# Nanobody variants against an RNI-like protein

The target is an RNI-like protein from Rotaria sp. Silwood2, possibly a single domain of it: MDDQFNSTIHLIRGADDVSQLQACNNNEIDDEGVRLIAEALANNESIHTLKLNTNSITDMGAAYLAEILNENKTITVLELNSNKIQDKGIENLADIIIKNKTLKTLSLNNNPSVLGVALEKFVTVRHNKELKCLQIWGKHIGLIGAKYISLGLQENTTLTELDLTYCNIGEEGMKNIADALNYNKVNVRKLIE

The starting nanobody, numbered sequentially along its chain, is: EVKLVESGGGLVQPGGSLRLSCAASGSTFIIVIMGWYRQTPGKQRDLVADIFIDGSAFYGDSVKGRFTISRDNTKNTVYLQMNSLKPEDTAVYYCYGVDSLASEYWGQGTQVTVSS

Structure prediction before any mutation:
Amino acid sequence: MDDQFNSTIHLIRGADDVSQLQACNNNEIDDEGVRLIAEALANNESIHTLKLNTNSITDMGAAYLAEILNENKTITVLELNSNKIQDKGIENLADIIIKNKTLKTLSLNNNPSVLGVALEKFVTVRHNKELKCLQIWGKHIGLIGAKYISLGLQENTTLTELDLTYCNIGEEGMKNIADALNYNKVNVRKLIE
Amino acid sequence: EVKLVESGGGLVQPGGSLRLSCAASGSTFIIVIMGWYRQTPGKQRDLVADIFIDGSAFYGDSVKGRFTISRDNTKNTVYLQMNSLKPEDTAVYYCYGVDSLASEYWGQGTQVTVSS
Repeated sequence: MDDQFNSTIHLIRGADDVSQLQACNNNEIDDEGVRLIAEALANNESIHTLKLNTNSITDMGAAYLAEILNENKTITVLELNSNKIQDKGIENLADIIIKNKTLKTLSLNNNPSVLGVALEKFVTVRHNKELKCLQIWGKHIGLIGAKYISLGLQENTTLTELDLTYCNIGEEGMKNIADALNYNKVNVRKLIE
Repeated sequence: EVKLVESGGGLVQPGGSLRLSCAASGSTFIIVIMGWYRQTPGKQRDLVADIFIDGSAFYGDSVKGRFTISRDNTKNTVYLQMNSLKPEDTAVYYCYGVDSLASEYWGQGTQVTVSS
């Protein structure tokens, strides 16, 4: 671990004035680094934004973050774009939607393909009243994923941004999303197909 | 083709318990989510609980700690154990399910009445 990473851990442990943590975007943070970050966050009440984009985080690192967010009540933004998170990691992070009531933004763009199981958990968006922004674009959402997301949107009135760019959801998927939006005020970024 | 059949409703005194069950039949696809909503006359339906095929469960705030949802995946059956029942729990309870093609299904409903 380098001096920048150790300084980040020190800030988390002593952070009265730091409301935002943005880790290095140079592919150096792996699952062990995330474990140390999660351990440092266990009693932190000042960090509101955690950006870990463009690193080497896999399903194990995602699980560490999901576990801490079950108890954390201060983080409102989590970004994990362009990592190595797959189906199990996405499943663990989707559990945040089930349990966490403080997160406003969850961004998981550009991670390896998801084969369906994790996507059914996005139906729980219907019960979440805090999440404002969900970004999950990638090649493997598909029609079934779009249908799950539509079920989640059906009675949700708090989500204002949903990014499905490059999700291969097709005309029928777009119609499912559009129909669900009749019940809420969600701003949708659409794949131009 | 998919049919959800609820059972276990009825009349109970305050503080009592009931156990609801709901079996899914006729499905050729895995039912990945099963759960319960309830509705009183003149109101929108409210979430009671859902449970995923992996056992993950979510509860509405008004029933947390008093109700327990569980499922038997080999029978496509969901159960709701309702303890410490209150008059406010009086409602029609609807079973629902979502299959692996993201199709949603609803039962006919079963009446639960909590009254002395």

All structures and binding outcomes here are computed predictions, not laboratory measurements.

## CDR1, CDR3 and the target's helices

Is the V32R variant, changed in CDR1, predicted to bind more tightly than the template (the best design so far, here the starting one)?

Result: Yes, more tightly. Binder V32 packs against target E120 and Y148. Arginine gives up Y148 but still lies against E120 and adds a salt bridge to it. Pairing this acidic residue with a positive charge probably outweighs the loss of a salt bridge elsewhere, between binder E104 and target R126. V32R joins the template.

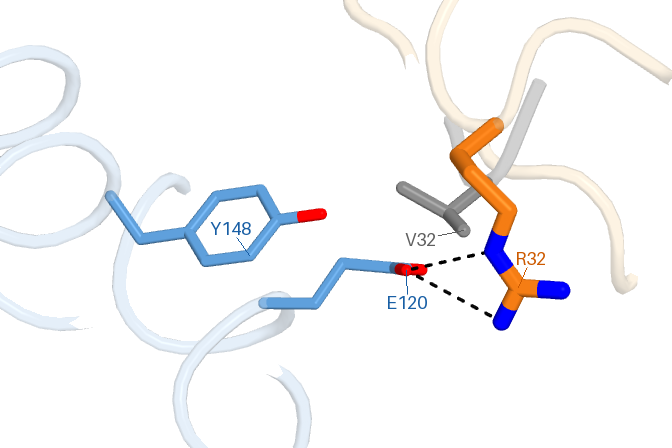
V32R near target E120 and Y148, with the old side chain gray, the new one orange and target residues blue. Throughout, dashed lines are the polar contacts of just the one model drawn; the text follows the consensus of the predictions, so the two can differ.

Would A102I, in CDR3, be expected to bind less well than the template?

Result: Yes, less well. Binder A102 rests on target K147 and Y148, and isoleucine also reaches I144 and L151. However, binder D99 loses its backbone hydrogen bond to target Y148, and binder D50 its salt bridge to target R126. The extra bulk may shift the loop, at a cost that new polar contacts to target K121 and K101 do not repay. The template keeps alanine.

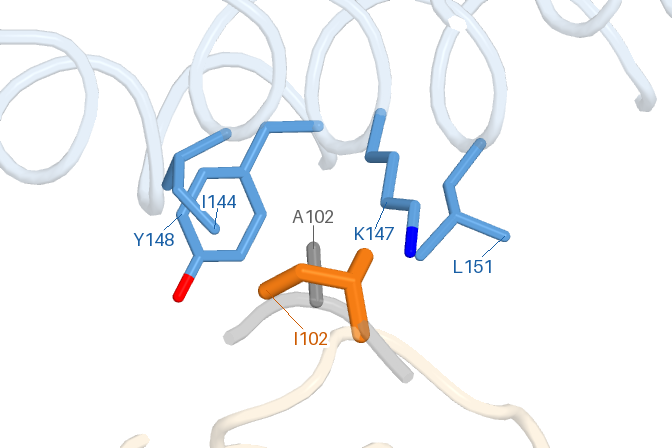
A102I beside target I144, K147, Y148 and L151.

Does D54M + A102P, in CDR2 and CDR3, reduce predicted affinity?

Result: Yes, affinity seems to fall sharply. Binder D54 forms a salt bridge with target K121, whereas uncharged methionine finds no steady partner. Proline at 102 spreads over the same target residues as isoleucine did, and the D99 and D50 interactions again disappear. Either change could be costly, and neither is kept.

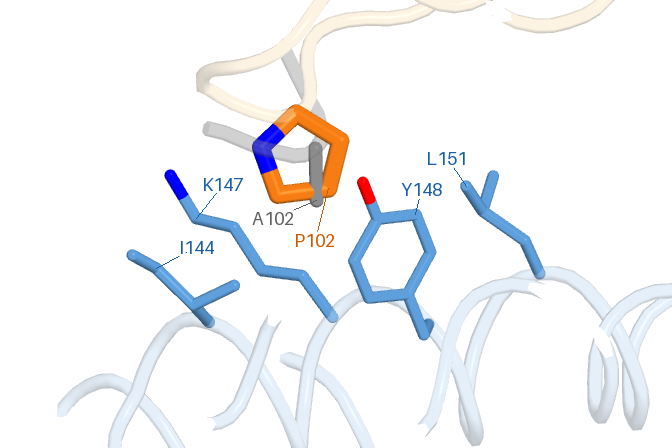
A102P with target I144, K147, Y148 and L151.

Does R32D + Y96F + A102L, spanning CDR1 and CDR3, do anything to predicted binding?

Result: Yes, it weakens it greatly. The binder can no longer be placed reliably, so only the old contacts can guide us. Aspartate at 32 would put a negative charge near target E120, phenylalanine lacks the hydroxyl with which binder Y96 hydrogen-bonds to target R126, and leucine adds bulk at 102. The blame cannot be divided, and all three are dropped.

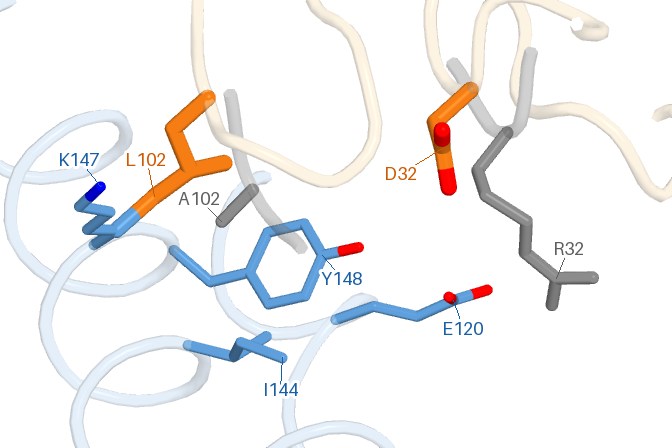
A102L and R32D, shown with target E120, I144, K147 and Y148.

## CDR2 and its neighboring loops

Is A57T + F58V + L101I, in CDR2 and CDR3, modelled to bind more tightly than the template?

Result: Yes, more tightly. Binder A57 has no steady contact, while threonine grazes target I98. Valine at 58 meets target I98, T124 and H127 just as phenylalanine did, so a ring seems unnecessary there. Binder L101 only brushes target I144, K147 and Y148, but isoleucine settles against I144. A closer hydrophobic fit may explain the gain, though no single change can claim it. All three enter the template.

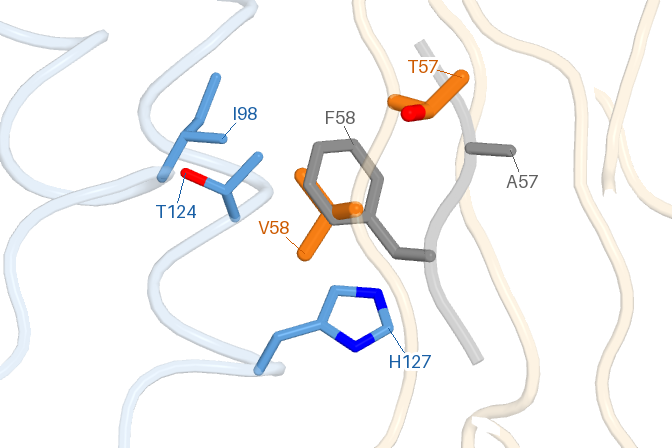
F58V and A57T near target I98, T124 and H127.

Would T57I, in CDR2, be predicted to bind less well?

Result: No, it would bind better. Threonine and isoleucine both merely graze target I98, so direct contact does not explain the gain. In the binder's framework, Y37 moves from target R126 to H127, where it packs and forms a hydrogen bond, while R45 loses a salt bridge to target E155. The binder may be seated a little differently. I57 is carried forward.

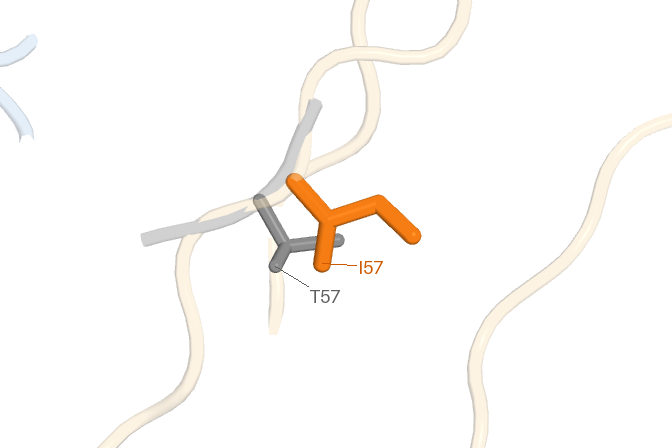
T57I, with no target residue close enough to be drawn.

Does I53S + D99T, in CDR2 and CDR3, lower the computed affinity?

Result: Yes, affinity seems to decrease. Binder I53 has only a faint contact with target E120, and serine has none. Threonine at 99 preserves the backbone hydrogen bond to target Y148. These small differences do not account for the decline, and the template stays as it is.

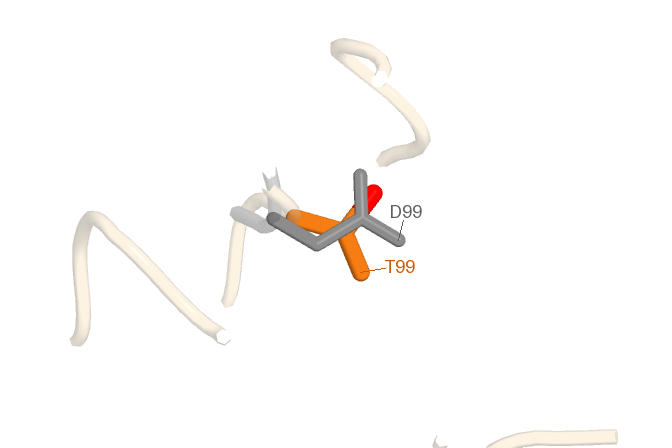
D99T, with no target residue near enough to appear.

Does R32I + I53S + D99N, touching all three CDRs, have any effect on modelled binding?

Result: Yes, it weakens it severely. Binder R32 lies against target V117 and E120, while isoleucine packs on E120 and Y148 and cannot make the salt bridge. Serine at 53 again finds no steady contact, and asparagine at 99 only skims target Y148, without the hydrogen bond. Binder F52 also leaves target E120, and binder V98 leaves Y148. Losing polar anchors in both CDR1 and CDR3 plausibly explains the size of the drop. Nothing is kept.

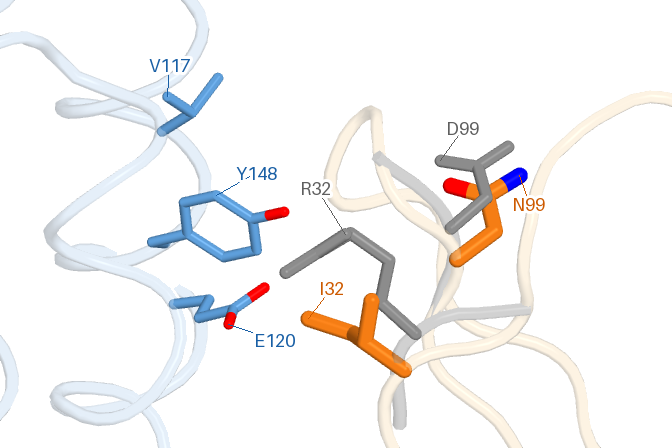
R32I and D99N with target V117, E120 and Y148.

## The patches around target Y148 and E120

Is A102P alone expected to bind more tightly than the template?

Result: No, less tightly. Proline again adds target I144 and L151 to alanine's contacts, but Y148 loses both its hydrogen bond to binder D99 and its packing with binder V98. A larger residue at 102 seems to disturb its neighbors' hold on this tyrosine. The earlier pairing with D54M fared worse still, which suggests that D54 matters too, although the templates differ. Alanine stays.

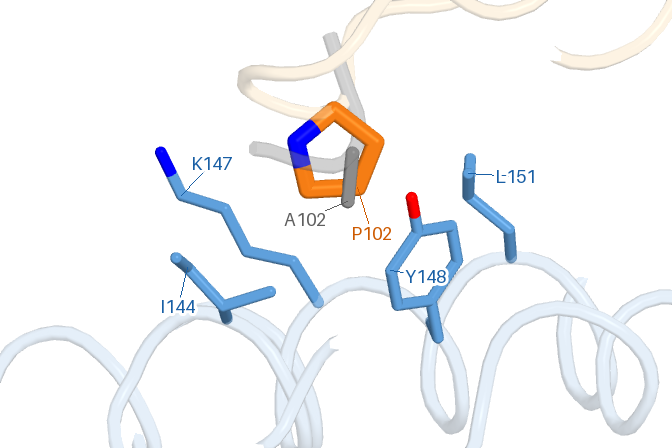
A102P against target I144, K147, Y148 and L151.

Would I33L + I53R, in CDR1 and CDR2, bind less well in the prediction?

Result: No, it would bind better. Binder I33 packs on target E120 and V123, whereas leucine only brushes V123. Arginine at 53 gives up isoleucine's faint contact with E120 and has no steady partner. Binder F52 does gain packing on target I98, but the contacts offer no clear explanation, and the two changes are not tested separately. Both join the template.

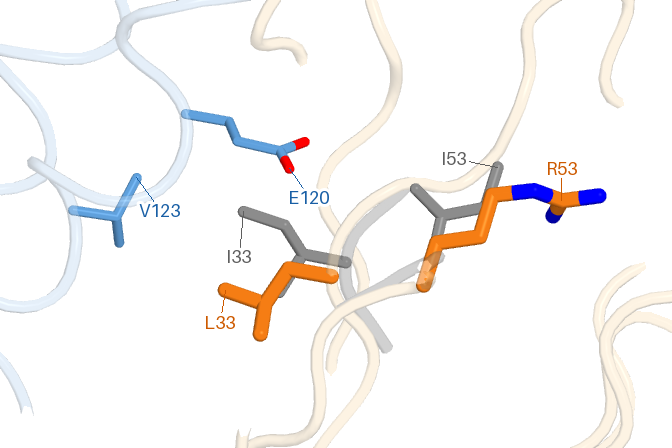
I33L and I53R near target E120 and V123.

Does A102G + E104Q, both in CDR3, reduce the expected affinity?

Result: Yes, affinity seems to decrease. Without alanine's methyl group, binder position 102 makes only glancing contact with target K147, Y148 and L151. Glutamine at 104 packs on L151 as glutamate did, but removes a negative charge that sometimes pairs with target R126. Binder Y37 also loses its hold on target H127. Glycine may be too small or too flexible, though E104Q could contribute. Neither is adopted.

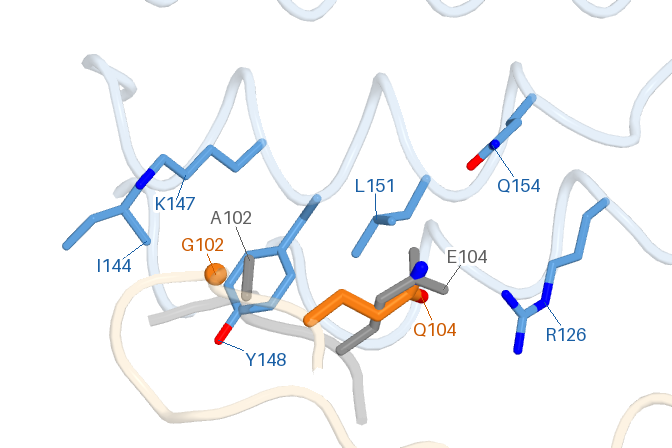
A102G and E104Q with target R126, I144, K147, Y148, L151 and Q154.

Does F52V, in CDR2, do anything to computed binding?

Result: Yes, it weakens it. The ring of binder F52 spans target I98, E120, K121 and T124, while valine reaches only E120 and K121. Binder R53 now forms a salt bridge with E120, but this apparently cannot replace the lost packing. The template keeps phenylalanine.

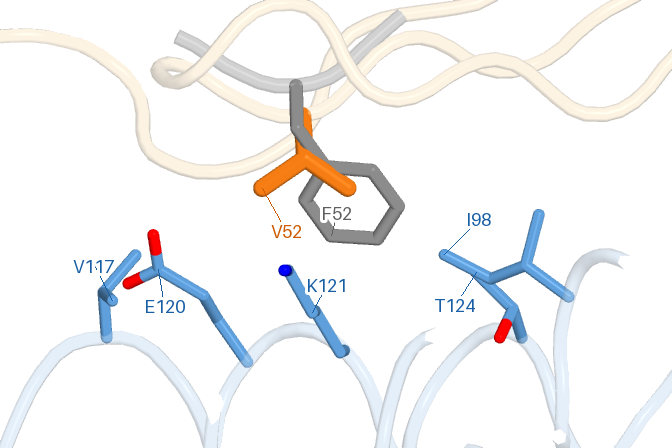
F52V among target I98, V117, E120, K121 and T124.

Is I101V, in CDR3, predicted to bind more tightly than the template?

Result: No, about as tightly. Both side chains pack on target I144, so isoleucine's extra carbon seems dispensable. The salt bridge between binder E104 and target R126 returns without any evident benefit. I101 remains in the template.

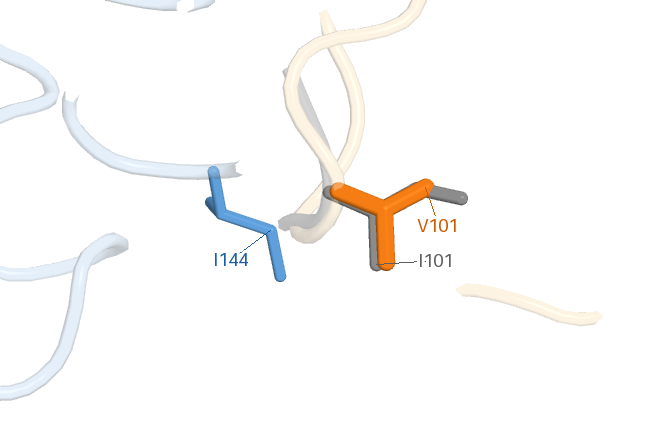
I101V next to target I144.

Would D99Q, also in CDR3, be expected to bind less well?

Result: Yes, far less well. Binder D99 makes the backbone hydrogen bond to target Y148, and with glutamine no trustworthy binding position emerges. The variants carrying threonine or asparagine here also declined, though alongside other changes. Aspartate's short, charged side chain may help shape the loop, but the contacts do not establish this. D99 stays.

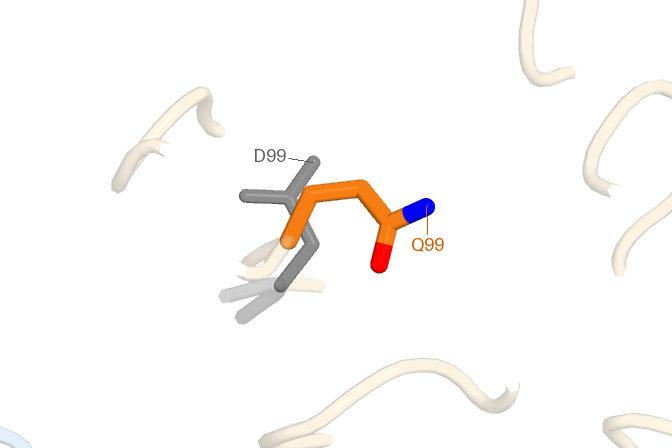
D99Q, with no target residue within drawing distance.

Does R32I + I57T, in CDR1 and CDR2, reduce modelled affinity?

Result: Yes, affinity seems to decrease. Isoleucine at 32 again trades the salt bridge with target E120 and packing on V117 for contact with Y148, which binder V98 no longer packs against. Threonine at 57 grazes target I98 as isoleucine does. Each change undoes an earlier gain, so both may contribute, and neither is kept.

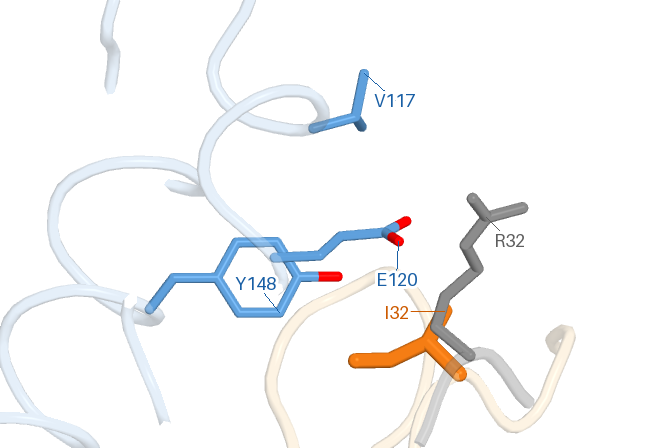
R32I near target V117, E120 and Y148.

## What the target wants from a binder

The best design carries V32R + I33L + I53R + A57I + F58V + L101I. It has a confidently modelled interface and is predicted to bind far better than the starting nanobody.

Its sequence is: EVKLVESGGGLVQPGGSLRLSCAASGSTFIIRLMGWYRQTPGKQRDLVADIFRDGSIVYGDSVKGRFTISRDNTKNTVYLQMNSLKPEDTAVYYCYGVDSIASEYWGQGTQVTVSS

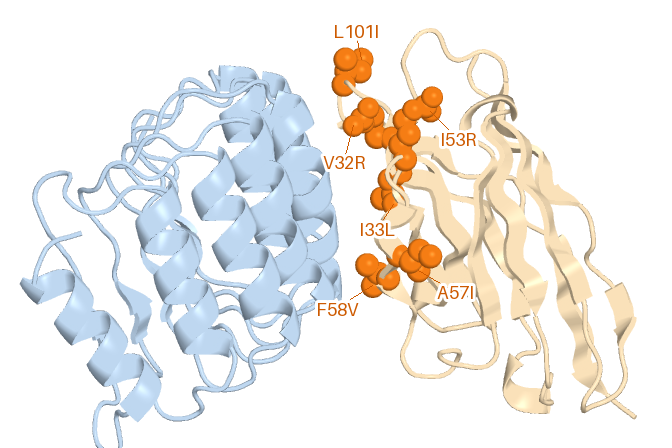
The whole final complex, with the target pale blue, the binder pale orange and side chains that differ from the start as orange spheres.

Around target E120 and K121, the predictions favor complementary charges: binder R32 for the glutamate and, less certainly, D54 for the lysine, supported by a hydrogen bond from S56. They also favor a broad ring at binder 52 to cover target I98, E120, K121 and T124, while valine suffices at 58. Target H127 and R126 receive hydrogen bonds from binder Y37, D50 and Y96, none of which is tested alone.

Around target Y148, the predictions favor aspartate at binder 99 and alanine at 102, with V98 packing alongside and either isoleucine or valine at 101 against target I144. They also prefer I57 and the L33 and R53 pair, for reasons the contacts leave unclear.

The predictions argue against removing the positive charge at binder 32, shrinking F52, replacing D99 or enlarging A102. Glycine at 102 is doubtful too. Extra contacts there appear to be a poor trade when they cost the neighboring hydrogen bond to target Y148.